User: How does a binder hold a site that mixes exposed strand backbone, hydrophobic patches and charged side chains? The target is Ala-tRNA(Pro) hydrolase, and the binder is an 84-residue minibinder.

Target sequence: MQPTSRDLHTESGATERLYHTDSYSRTCDAKVVDINGTALALDRTIMYPGGGGQLADRGELIWGAERMGLTGIHQQDGMVWHEVTPPDGGRLPLIGDTVTCELDWEFRYRMMRTHTALHILCGTIFRDFGVQVTGGQMYPDRARMDFATDVFTPQWTRAVERGVNEAIAADYPIKVYTLPREQAFQIPGLIRTKINLLPPQITEVRIVEIVGLDLQADGGTHVHSTHEVGGIRVTKTENKGKQNKRMEIILLDDYLPDASGEPGAPIP

Starting binder: SEFQEVVIDLMMDSHFLNFSSILEHLEMLREQYAGNPKMKEAFQELYEAVKELADEFGNGDEAMTEEEMKELYQVFYEQMDKYQ

Expert: It has to cover nonpolar surface while finding partners for the polar groups it buries. Every structure and outcome here comes from computation, not from measurement.

User: What happens with binder mutations M12Q, in helix 1, and L17Q, in the following loop?

Expert: Predicted binding is about the same, so the start remains the working design. Q12 rests against target L198 and I202 as methionine does. Q17 keeps the backbone hydrogen bond with target T134 and trades contact with I191 for a bond to the V133 backbone.

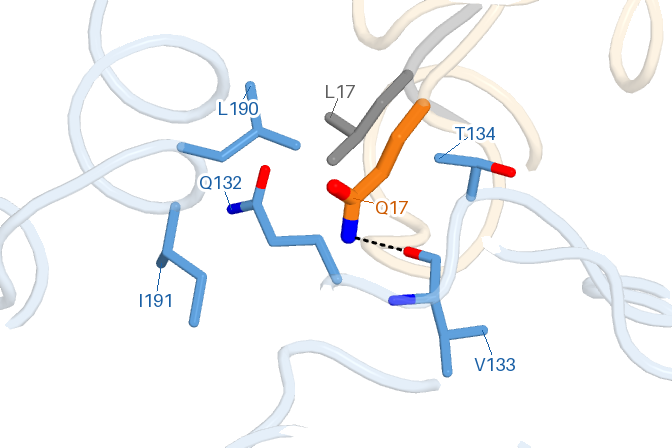
L17Q near target V133, T134 and I191, with the old side chain gray, the new one orange and target residues blue. These views use one predicted model apiece and draw its polar contacts as dashes; the text goes by what most predictions agree on, which may be fewer bonds.

User: And L17N with A63L, in a later loop?

Expert: Predicted affinity is far higher, and this mutant becomes the working design. N17 bonds to the target backbone at V133 and T134, as glutamine does, but also touches L190 and hydrogen-bonds to K194. L63 reaches target Q132 and A148, where alanine has no steady contact. Either mutation could contribute.

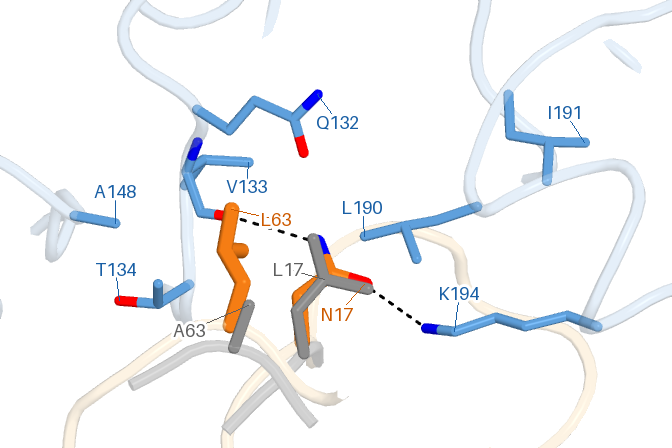
L17N and A63L with target Q132, V133, T134, A148, L190 and K194.

User: What about S14P in the first loop and Y77I in helix 4?

Expert: The pair is computed to be unfavorable and is dropped. Proline lacks serine's hydroxyl and backbone NH, and the hydrogen bonds to target Q216 and A217 disappear. I77 loses tyrosine's bonds to the target backbone at L197 and L198, along with its P199 contact.

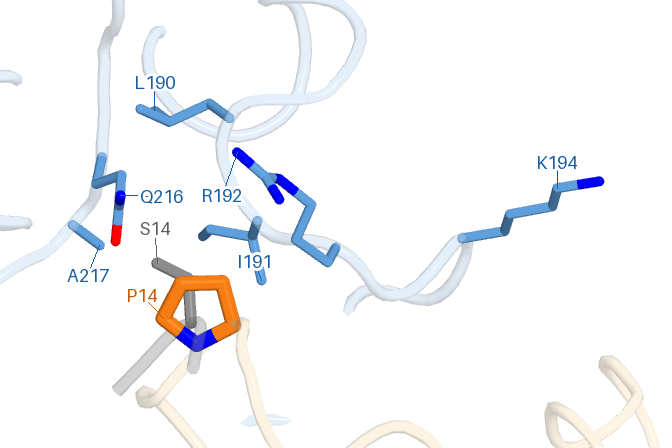
S14P beside target I191, Q216 and A217.

User: How do M12L and N17L fare?

Expert: Predicted binding is weaker, so M12 and N17 stay. L12 keeps methionine's contacts, while L17 retains the backbone bond with target T134 but loses the bonds to V133 and K194. This suggests that asparagine's amide matters, although M12L may share the cost.

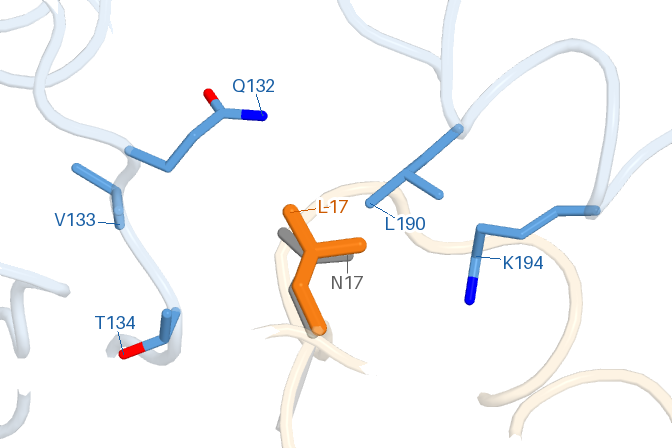
N17L among target V133, T134, L190 and K194.

User: What do H15F and F16L do in the first loop?

Expert: Their predicted effect is positive, and both enter the working design. H15 touches and hydrogen-bonds to target H119. F15 gives up that bond but nestles among target L118, H119, C122, V133, G135 and M145, keeping its backbone bond with G135. L16 loses contact with target G52 and preserves the backbone bond to K194. Filling the largely nonpolar pocket around position 15 is the likely benefit, though the pair does not isolate it.

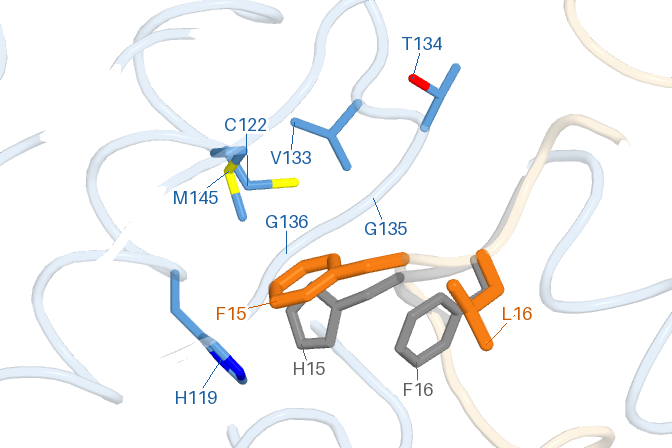
H15F and F16L with target H119, C122, V133, G135 and M145.

User: Suppose E5K, in helix 1, comes with Y77Q?

Expert: That combination is predicted to be harmful and is set aside. E5 hydrogen-bonds to the target backbone at D77 and G78; lysine loses those bonds and brings a positive charge near target R17. Q77 only grazes target P199 and, although polar, does not reproduce tyrosine's bonds to the backbone.

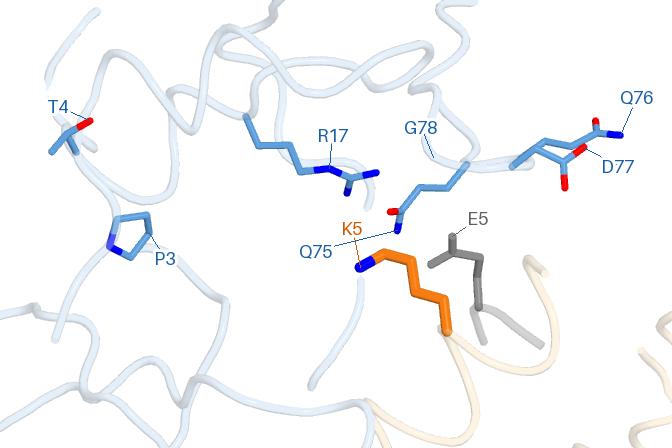
E5K near target R17, Q75, D77 and G78.

User: What about S14F with S21T, in helix 2?

Expert: Predicted affinity is lower, so both serines stay. F14 spreads across target I191, K194, I195 and A217 but forfeits the hydrogen bond to Q216. T21 exchanges a bond to the target's T134 backbone for one to D146 and contact with G135. The added surface apparently does not repay the serines' bonds.

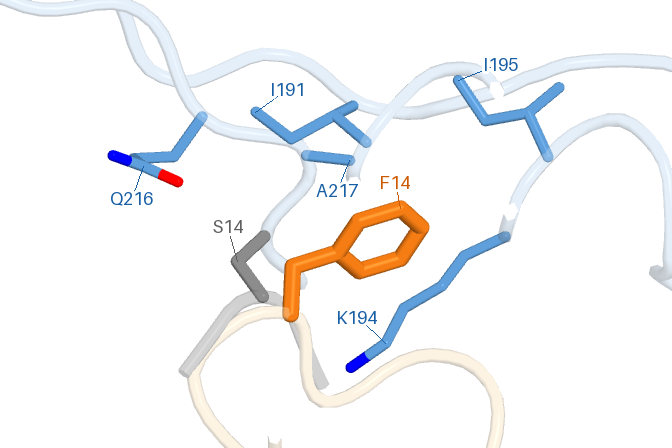
S14F with target I191, K194, I195, Q216 and A217.

User: And E24Y, in helix 2, with Y77L?

Expert: The predicted effect is strongly negative, and neither is kept. E24 forms salt bridges with target R144, K240 and R246, whereas neutral tyrosine merely brushes Y139 and R144. L77 still meets target P199, but its side chain cannot hydrogen-bond. Lost charge pairing plausibly explains why this mutant fares worse than the earlier ones replacing Y77.

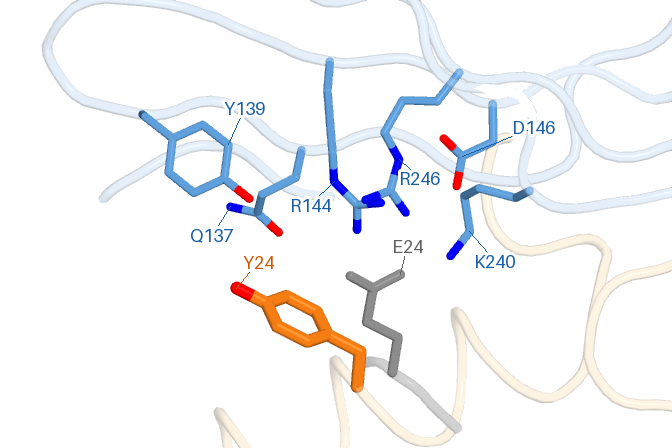
E24Y beside target Y139, R144, K240 and R246.

User: How about E2L, in helix 1, with L16W?

Expert: This mutant is computed to be unfavorable, leaving the working design as it is. L2 has only a tenuous hold on target H74, where glutamate rests. W16 keeps the backbone bond to target K194 and adds contact with it. Elsewhere, binder E5 and M11 lose their respective contacts with target Q75 and L198, but no clear cause emerges.

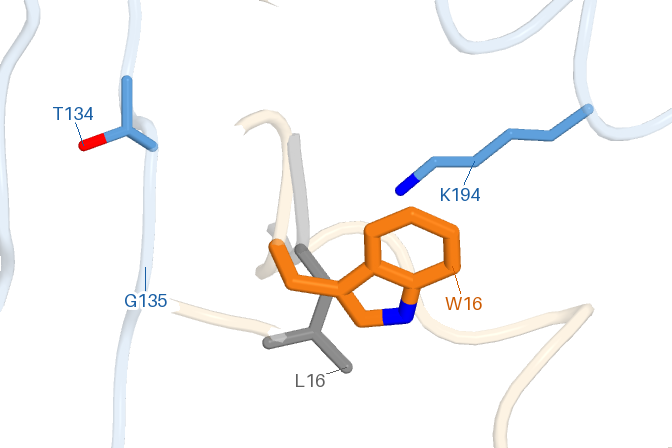
L16W near target T134, G135 and K194.

User: What follows from F15M and N18Y in the first loop?

Expert: Predicted binding is much weaker, and both are discarded. M15 reaches target L118, C122 and Q216 but loses H119, V133, M145 and the backbone bond with G135. Y18 touches target T134 without asparagine's hydrogen bond, and binder N17 also loses its backbone bond there. The loop seems to loosen from the target strand.

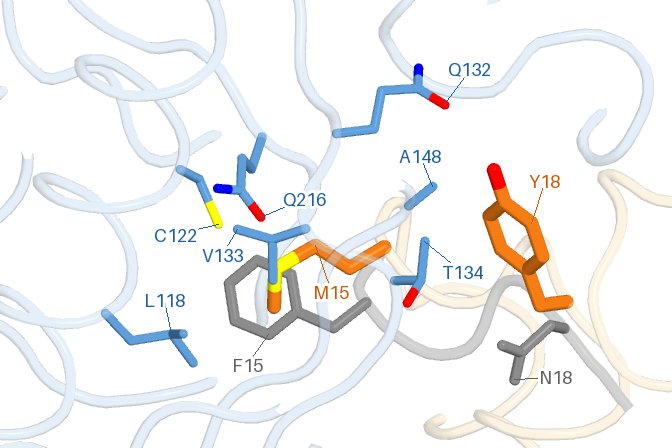
F15M and N18Y with target L118, C122, V133, T134 and Q216.

User: What about the loop mutations D13N and D61L?

Expert: They are predicted to be harmless, but offer no clear gain and are not adopted. N13 retains the backbone bond to target K194 and picks up G52. L61 stays against target N244 without aspartate's hydrogen bond, so that bond appears dispensable.

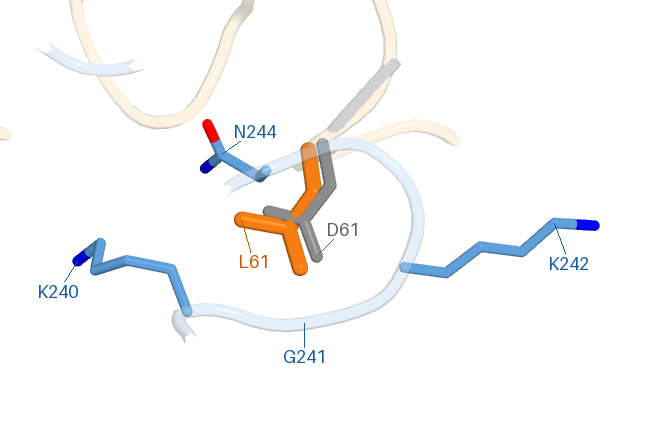
D61L beside target K242 and N244.

User: And D13A with F15N?

Expert: Predicted affinity is far lower, so the working design stands. A13 still makes the backbone bond to target K194. N15 forms backbone bonds with target G135 and G136 but loses the ring's contacts throughout the pocket. That loss is the likelier cause, since a small polar amide is a poor substitute for a buried aromatic ring.

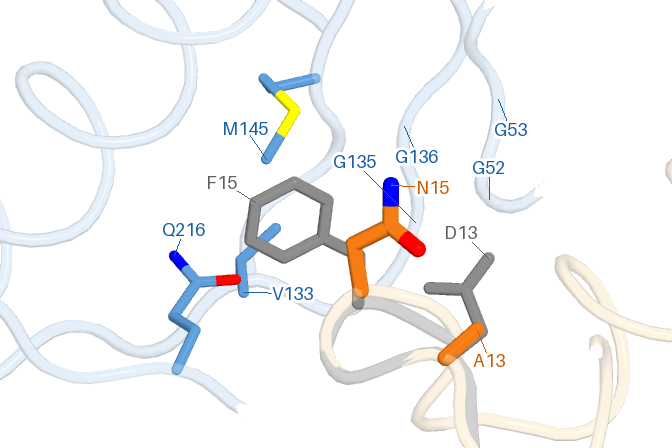
F15N and D13A with target G52, V133, G135, G136 and M145.

User: What does E2N do alongside the loop mutation M64W?

Expert: The predicted effect is roughly neutral, and neither carries forward. N2 shifts from target H74 to Q75 and Q76. W64, like methionine, only skims target L190, and it scarcely reaches K194, so the extra bulk finds little to hold.

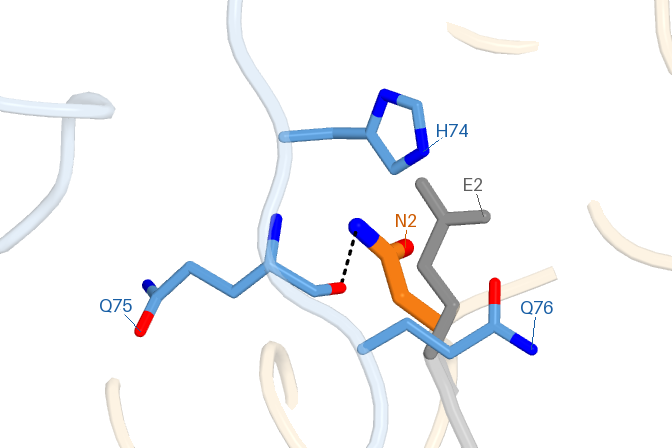
E2N near target H74, Q75 and Q76.

User: How does L63Y fare with E66L, in helix 4?

Expert: Predicted binding is essentially unchanged, and the working design stays. Y63 keeps target Q132 but loses T134 and A148, while L66 settles against T193, which glutamate hardly meets. The changes may offset each other, or both may matter little.

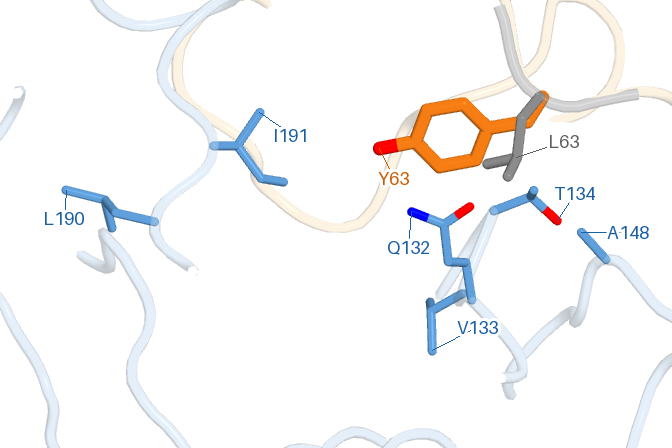
L63Y with target Q132, T134 and A148.

User: And H25N, in helix 2, with L63P?

Expert: This pair is computed to be about neutral and is not retained. Histidine and asparagine alike make only marginal contact with target Q137. P63 loses target T134 but keeps Q132 and A148, suggesting that this patch accepts different shapes.

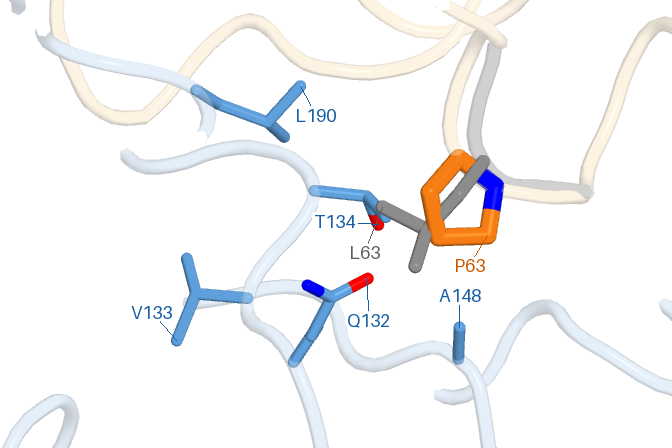
L63P beside target Q132, T134 and A148.

User: Which design comes out best overall?

Expert: The one carrying H15F, F16L, L17N and A63L. Its predicted binding is far stronger than the start's, and its interface is modelled with confidence.

Final binder: SEFQEVVIDLMMDSFLNNFSSILEHLEMLREQYAGNPKMKEAFQELYEAVKELADEFGNGDELMTEEEMKELYQVFYEQMDKYQ

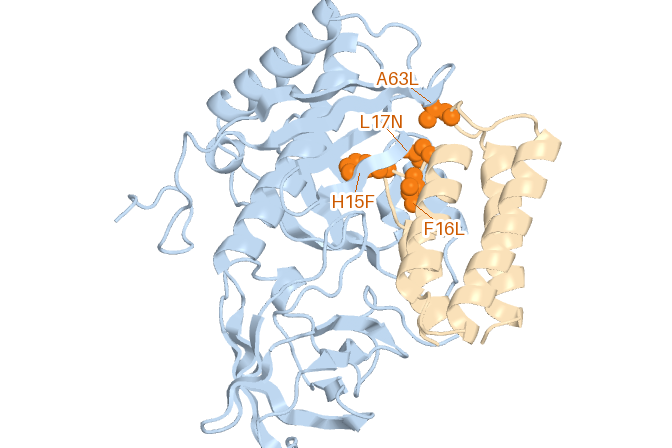
The whole final complex, with the target pale blue, the binder pale orange and the side chains changed by H15F, F16L, L17N and A63L as orange spheres.

User: So what does this target want from a binder?

Expert: The predictions favor a loop that pairs its backbone with target T134 and G135. Within it, they favor phenylalanine at binder position 15 for the pocket around target L118, C122 and M145, and asparagine at 17 to link target V133 and K194. Small hydrogen-bonding side chains at binder positions 14, 18 and 21 appear to support it.

Farther out, they favor binder E24 facing target R144, K240 and R246, with binder E5 and Y77 bonding to exposed target backbone. Binder position 63 accepts leucine, proline or tyrosine, and positions 25, 61, 64 and 66 tolerate the replacements tried.

The changes to avoid are methionine or asparagine at 15, proline or a bulky ring at 14, a positive charge at 5, and removal of the acid at 24 or the tyrosine at 77. Because every mutant carries paired mutations, these preferences for single positions remain inferences.